# Designing a nanobody against a Luteimonas colicin immunity domain

The target is a colicin immunity domain-containing protein from Luteimonas.

Target sequence: MSRELEEYIDLIDEYLSSSIDSSHFCNRFIAKFKLAAELPEHEFSILDQLFSDADCFTEDQGLIASNPELYINADQLKERAAEALAALVKEAG

Starting nanobody, numbered sequentially along the chain: QVQLQESGGGLVQAGGSLRLSCAASGNTFNIHHMGWYRQAPGKEREFVAAIVLDVATSYADSVKGRFTISRDNAKNTVYLQMNSLKPEDTAVYYCASHALRYWGQGTQVTVSS

Predicted complex (target, then binder):
């Protein structure tokens, strides 16, 4: 497992353990992914989907109410991060 | 520190079922994902199944449809229900946690033909 992939897994673990909240997770994840190094295609695809999910995250209830198919809340984001982690550990193993 | 303890292994005839348990103890507050791996004699350890939180799961293709991973949050225990067992499933089964940082000692599963 590459050091870069381990760093993503650790960040997702921090979020799933509630060591950081959804907003801090999104900020750190998006910033890290924009600087992405070379990852294998399958791991990149998993993280790219989570990047899209993080982009759709908002705490603004007005945006969620007006565009519920475009935005996701914190509970949904945690589910997406858990799905990403389950897929990443399958690919690493 | 987390300690993982597998149980439930044994000898079973092909077509039979077993349920493995992996109990986590110690500083278990932050355990968010657990997985099962197996190693047959002379082979590399391979991924079997993983569960993240209590809803997101993944399975090796060779066990899909036959094995089910589940979690009891109250007990910090993860289960692997193994149905329709084949001789090829014979291996030592290990559970792992924290991005594979913690491993149990393993439990032997032997499937006779």
């Amino acid at each position: 497992m590459s050091r870069e992939l381990e760093e993503y897994i650790d960040l997702i673990d921090e979020y799933l353990s509630s060591s950081i909240d959804s907003s801090h997770f999104c900020n750190r994840f998006i910033a890290k992914f924009k600087l992405a190094a070379e990852l294998p295609e399958h791991e990149f695809s998993i993280l790219d989907q989570l990047f899209s999910d993080a982009d759709c995250f908002t705490e603004d209830q007005g945006l969620i109410a007006s565009n519920p198919e475009l935005y996701i809340n914190a509970d949904q984001l945690k589910e997406r991060a858990a799905e990403a982690l389950a897929a990443l550990v399958k690919e690493a193993g | 520190q987390v300690q993982l303890q597998e149980s439930g292994g044994g000898l079973v005839q092909a077509g039979g079922s077993l349920r493995l348990s992996c109990a986590a103890s110690g500083n278990t507050f932050n355990i968010h994902h657990m997985g099962w791996y197996r190693q047959a004699p002379g082979k590399e350890r391979e991924f079997v199944a993983a569960i993240v939180l209590d809803v997101a799961t993944s399975y090796a293709d060779s066990v899909k449809g036959r094995f089910t991973i589940s979690r009891d949050n109250a007990k910090n225990t993860v289960y692997l229900q193994m149905n329709s067992l084949k001789p090829e499933d014979t291996a030592v089964y290990y559970c792992a946690s924290h991005a594979l940082r913690y491993w149990g000692q393993g439990t032997q599963v032997t499937v006779s033909s």

All structures and binding outcomes here are computational predictions, and none has been measured.

## CDR1 and the end of CDR2

The first variant carries N30I in CDR1, where the binder's N30 rests against the target's S17. This replacement is predicted to disfavor binding, and the starting design remains the current lead. The variant has no reliable modelled pose. A branched hydrocarbon may be a poorer neighbor than an amide for the small, polar serine.

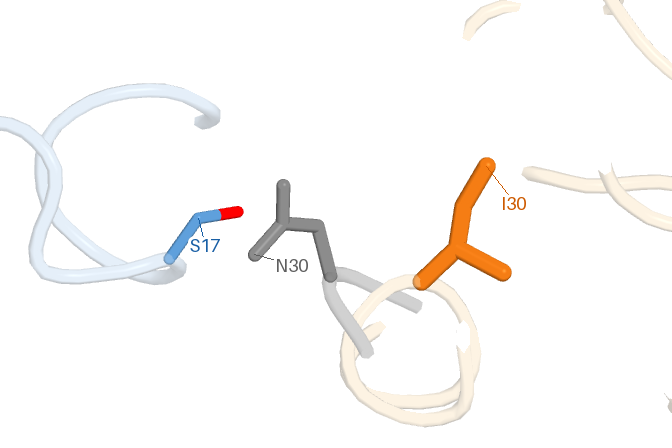
N30I beside the target's S17, with the old side chain in gray, the new one in orange and the target in blue. Dashes in these pictures mark polar contacts in a single prediction; the text goes by what most predictions agree on, which may be fewer bonds.

The next variant combines N30G with S58R in CDR2. Besides N30's contact with the target's S17, this involves the binder's S58, which hydrogen-bonds to the backbone of the target's A86 and packs against A86 and K90. The pair appears detrimental to predicted binding and is dropped. No dependable pose emerges. Glycine may loosen CDR1, or arginine may bring bulk and positive charge too near the target's K90, but the two effects cannot be separated.

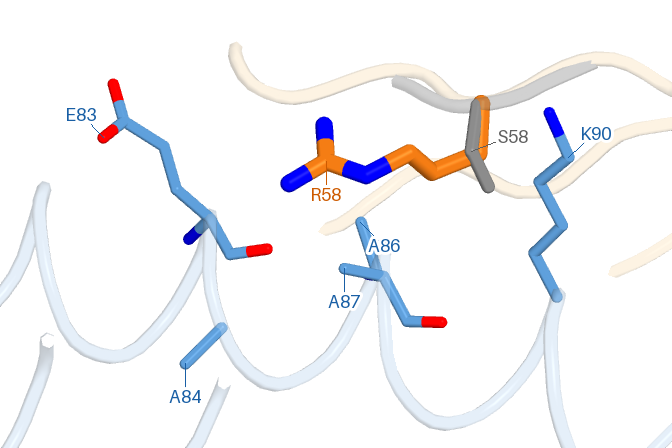
S58R laid onto the earlier design's pose, near the target's E83, A86, A87 and K90.

S58A removes only the hydroxyl from the same serine, which lies against the target's A86 and K90. This variant's modelled engagement with the target intensifies, and it becomes the current lead. Alanine loses the hydrogen bond but keeps both packing contacts. A methyl group probably suits this close, largely nonpolar spot better than a hydroxyl, which must shed water to enter it.

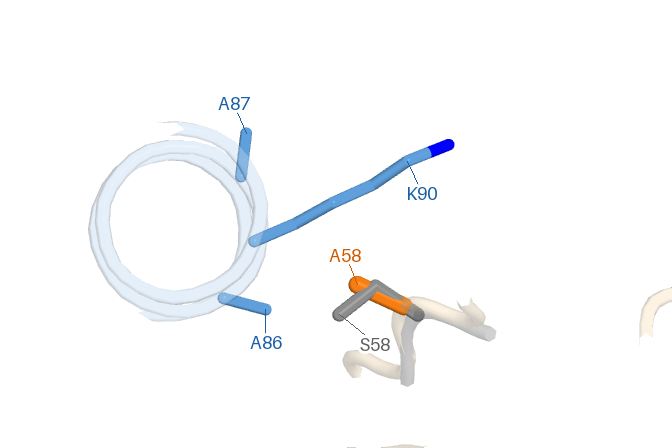
S58A with the target's A86, A87 and K90.

H32K and T57S come together. The binder's H32, in CDR1, packs against the target's L16 and S17, while T57 in CDR2 only grazes the target's A86. The pair is predicted to have a neutral influence on binding and is not retained. Both new residues keep the old contacts. The binder's N30 also gains a backbone hydrogen bond to the target's S17, and its H33 gains packing against the target's D13. Lysine's carbon chain can plausibly stand in for the ring, and position 57 has little contact to lose.

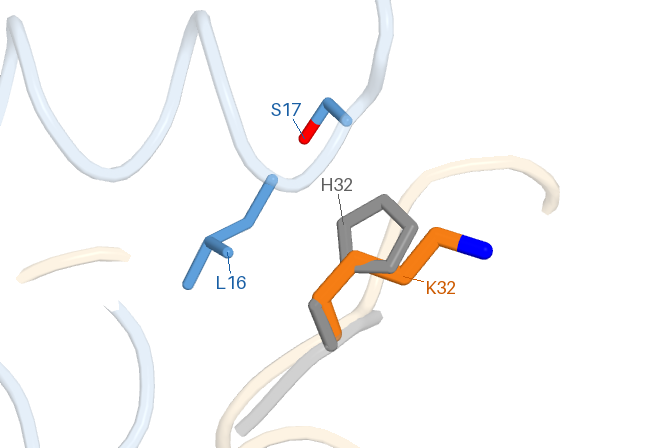
H32K next to the target's L16 and S17.

## CDR2 and the target helix around A82

A50M lengthens a CDR2 side chain that lightly brushes the target's V89. It appears strongly detrimental to predicted binding and is discarded. The complex cannot be modelled with confidence. Methionine probably needs more room than this site offers: a light contact does not necessarily mean an empty pocket.

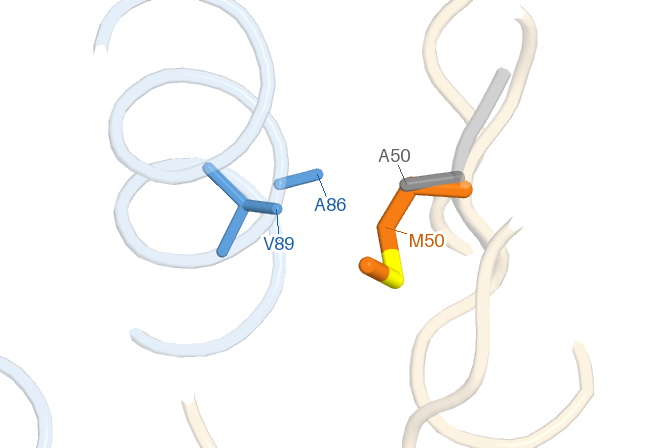
A50M near the target's A86 and V89.

Another variant pairs H33M with A58I. The binder's H33, in CDR1, lies against the target's L85, and A58 against the target's A86 and K90. Modelled engagement fades sharply, so the current lead stands. There is no trustworthy pose to inspect. Isoleucine could crowd a site that suits alanine, and methionine lacks histidine's polar ring, so either or both may be responsible.

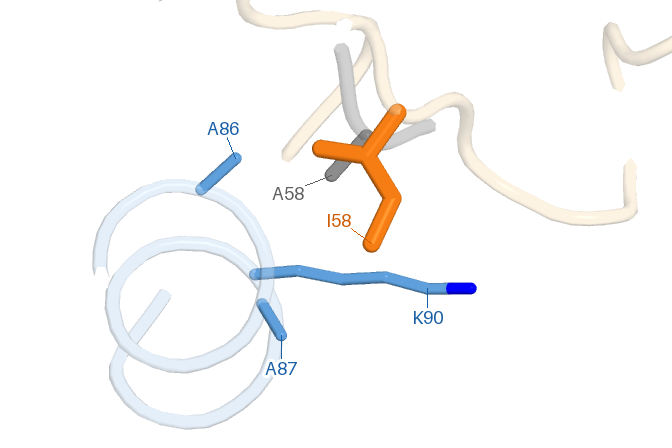
A58I facing the target's A86, A87 and K90.

V55L adds one carbon to a CDR2 residue that just reaches the target's E79. The replacement is predicted to favor binding and joins S58A in the current lead. Leucine packs against the target's K78, E79 and A82, although the binder's H32 loses contact with the target's L16, and its L53 with the target's A82. The extra reach probably lets leucine cover the alanine and the hydrocarbon stems of the two charged residues.

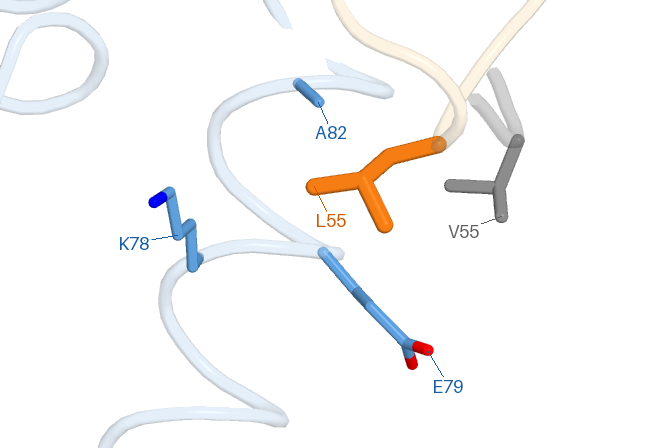
V55L with the target's K78, E79 and A82.

V52P alters a CDR2 valine seated against the target's A82, L85 and A86. It appears highly detrimental to predicted binding and is rejected. No convincing pose is found. Proline restricts the backbone and removes an amide hydrogen, so it may distort the loop as well as fit this hydrophobic patch less well.

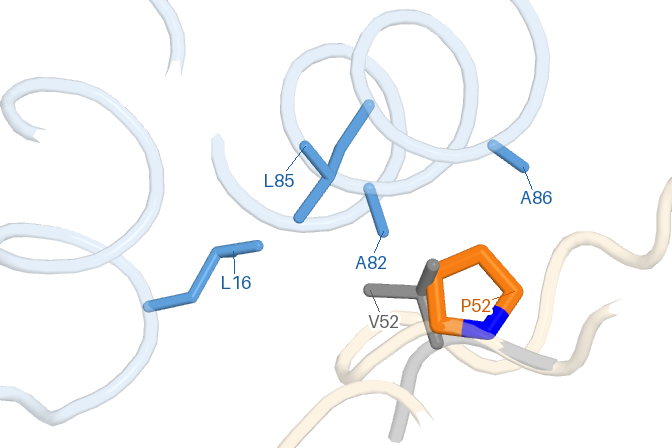
V52P laid onto the earlier design's pose, among the target's L16, A82, L85 and A86.

L55D puts a carboxylate where the binder's leucine covers the target's K78, E79 and A82. The variant's predicted engagement falls steeply, and leucine stays. Its placement on the target is uncertain. Aspartate might seem a partner for K78, but it also brings like charge toward E79 and gives up the nonpolar surface that leucine probably contributes.

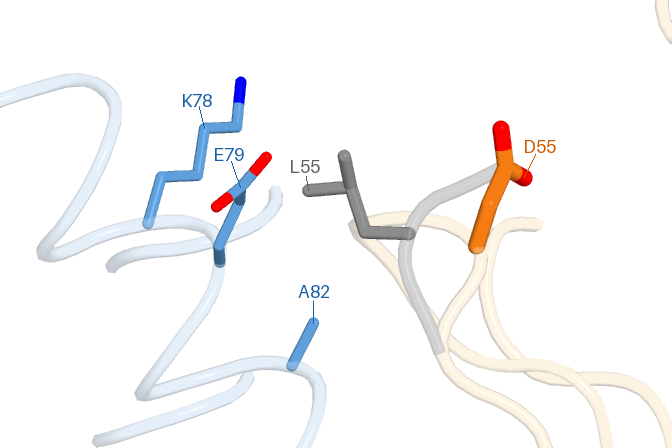
L55D laid onto the earlier design's pose, beside the target's K78, E79 and A82.

## CDR1, CDR3 and the target's N-terminal region

H32N changes a CDR1 histidine that, in the current lead, touches only the target's S17. The replacement is predicted to favor binding strongly and is carried forward. Asparagine hydrogen-bonds to the target's D13, including its backbone, and to S17, and it packs against L16. Elsewhere, the binder's N30 gains packing against the target's S17. In the binder's framework, Y37 gains a hydrogen bond to the backbone of the target's V89 and a contact with G93, while F47 loses a backbone hydrogen bond to that glycine. A compact amide, able to donate and accept hydrogen bonds, probably matches the polar groups around D13 more closely than histidine or lysine does.

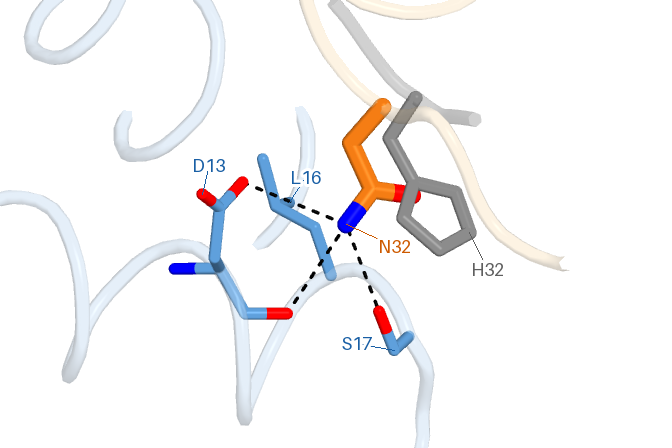
H32N with the target's D13, L16 and S17.

F29S and L100G shrink two side chains. The binder's F29, in CDR1, has no persistent target contact, while L100 in CDR3 packs against the target's M1 and A92. The pair appears inconsequential for predicted binding and is not adopted. Neither new residue makes a lasting contact. The binder also loses N30's packing with the target's S17, and both Y37's hydrogen bond and A50's packing with the target's V89. These contacts may be dispensable, or the two replacements may offset each other.

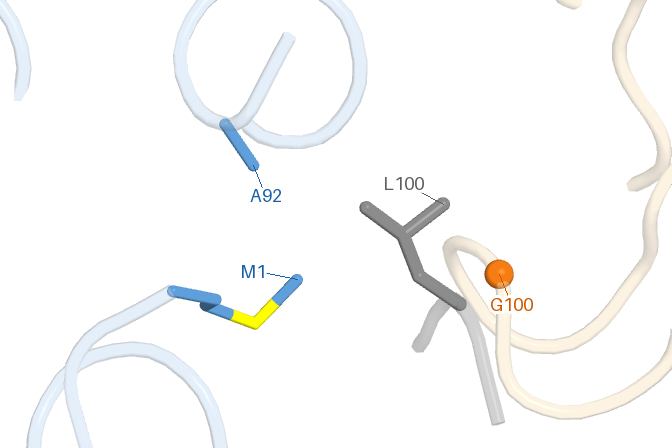
L100G near the target's M1 and A92.

H33T replaces a binder histidine that now hydrogen-bonds to the target's D13 and packs against its L85 and V89. Modelled engagement remains about steady, and the current lead is unchanged. Threonine only skims L85 and V89, and the binder's Y37 and A50 lose their contacts with the target's V89 as well, along with Y37's contact with G93. The histidine's hydrogen bond may be expendable because the binder's N32 already engages the target's D13.

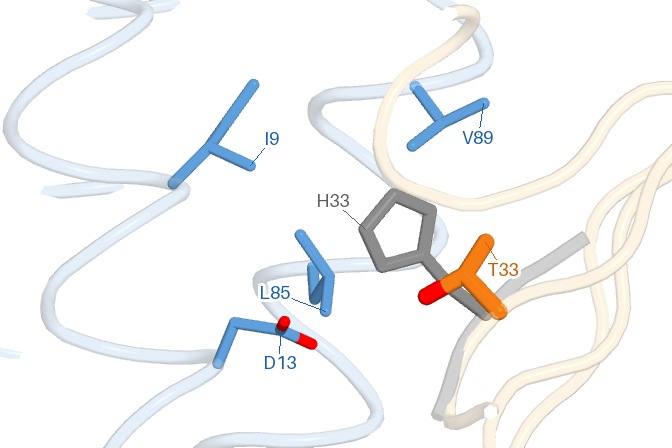
H33T among the target's I9, D13, L85 and V89.

H33T is then combined with L100G, removing both the histidine that meets the target's D13, L85 and V89 and the leucine that meets its M1 and A92. Together they are predicted to favor binding, and both enter the current lead. Threonine again makes only glancing contacts, and glycine makes no steady ones. The binder also loses Y37's hydrogen bond to the target's V89, A99's packing with the target's I9, and R101's salt bridge with the target's E6. The contacts do not explain the gain. Since H33T alone and L100G with F29S are each about neutral, the benefit may depend on the combination.

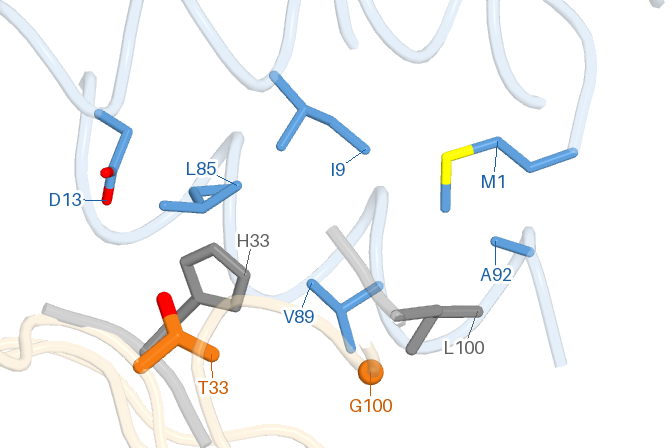
H33T and L100G with the target's M1, I9, D13, L85, V89 and A92.

## The CDR2 and CDR3 loops

L55I moves the branch point of the binder side chain lying across the target's K78, E79 and A82. It appears inconsequential for predicted binding, and leucine is kept. Isoleucine retains E79 and A82 but no longer packs against K78. Nonpolar bulk of this size therefore seems to matter more than that particular contact.

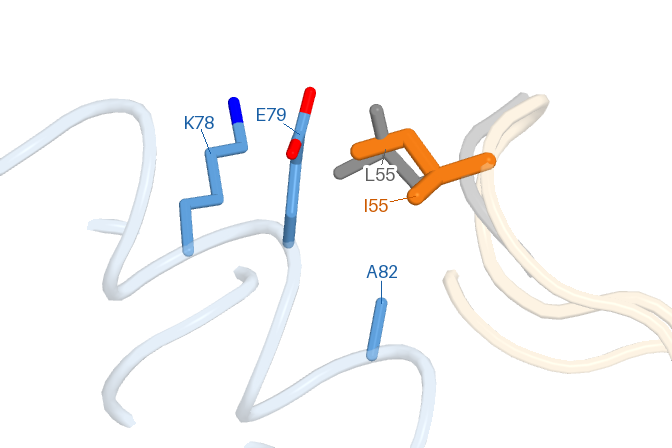
L55I alongside the target's K78, E79 and A82.

V52S is paired with A99Q. The binder's V52 sits against the target's A82, L85 and A86, while A99 in CDR3 is in marginal contact with the target's M1, I9 and V89. Predicted engagement weakens greatly, and the variant is set aside. It yields no reliable pose. Serine may leave the hydrophobic patch poorly covered, and glutamine may be too large or polar for its surroundings, but neither is tested alone.

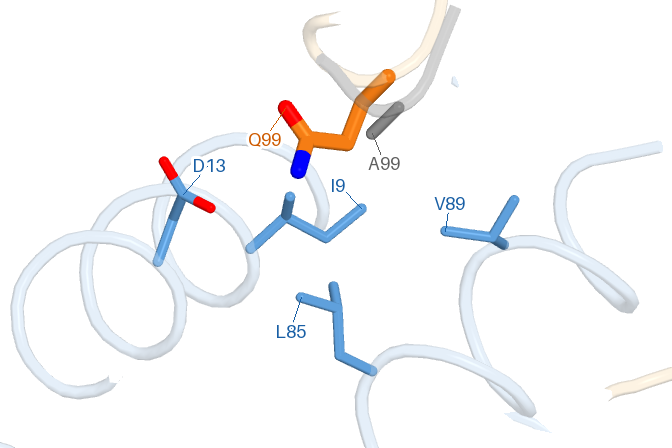
A99Q laid onto the earlier design's pose, near the target's I9, D13, L85 and V89.

R101V removes a charged CDR3 side chain that has only faint contact with the target's D10. Its predicted influence on binding is neutral, and arginine is retained. Valine makes no consistent target contact. With the salt bridge to the target's E6 already gone, the arginine probably contributes little here.

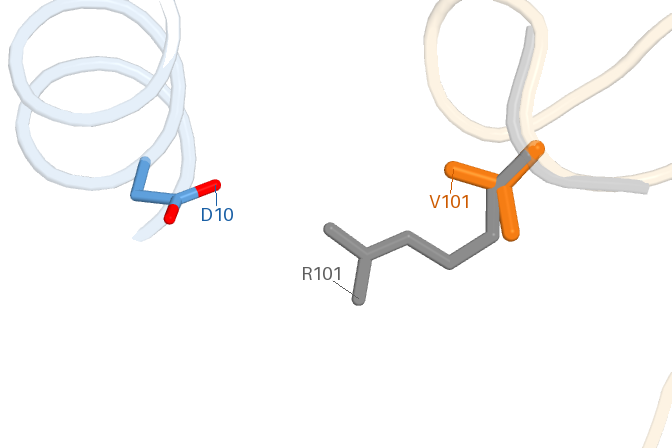
R101V near the target's D10.

## What the target wants from a binder

The best design carries H32N, H33T, V55L, S58A and L100G. It has a confidently modelled interface and is predicted to bind far better than the starting nanobody.

Final sequence: QVQLQESGGGLVQAGGSLRLSCAASGNTFNINTMGWYRQAPGKEREFVAAIVLDLATAYADSVKGRFTISRDNAKNTVYLQMNSLKPEDTAVYYCASHAGRYWGQGTQVTVSS

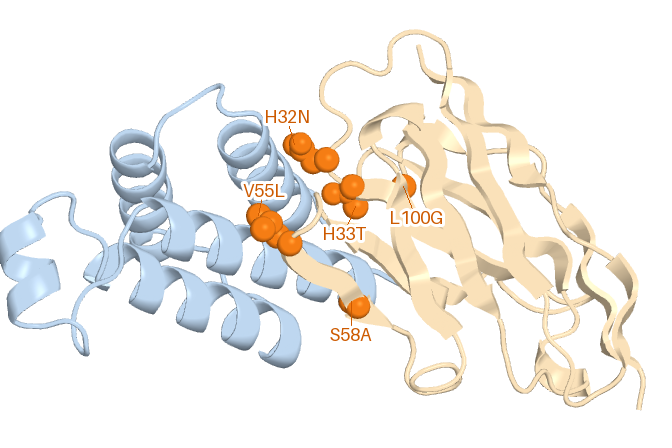
The final complex, with the target in pale blue, the binder in pale orange and the side chains that differ from the start as orange spheres.

Around the target's D13, L16 and S17, the predictions favor compact polar side chains. Asparagine at binder position 32 gives the clearest gain, and asparagine is preferred to isoleucine at position 30.

Along the target helix from K78 to K90, they favor nonpolar side chains of the appropriate size: valine at binder position 52, leucine or isoleucine at 55, and alanine at 50 and 58. The binder's F47, L53, A56 and Y59 also contact the target, and its D61 forms a salt bridge with the target's K90, although these positions are never varied. Threonine at binder position 33 and glycine at 100 are favored as a pair, while arginine at 101 seems optional.

The predictions argue against methionine at binder position 50, proline at 52 and aspartate at 55. Bulky residues at 58, glycine at 30, methionine at 33, serine at 52 and glutamine at 99 are also suspect, though each appears only alongside another replacement.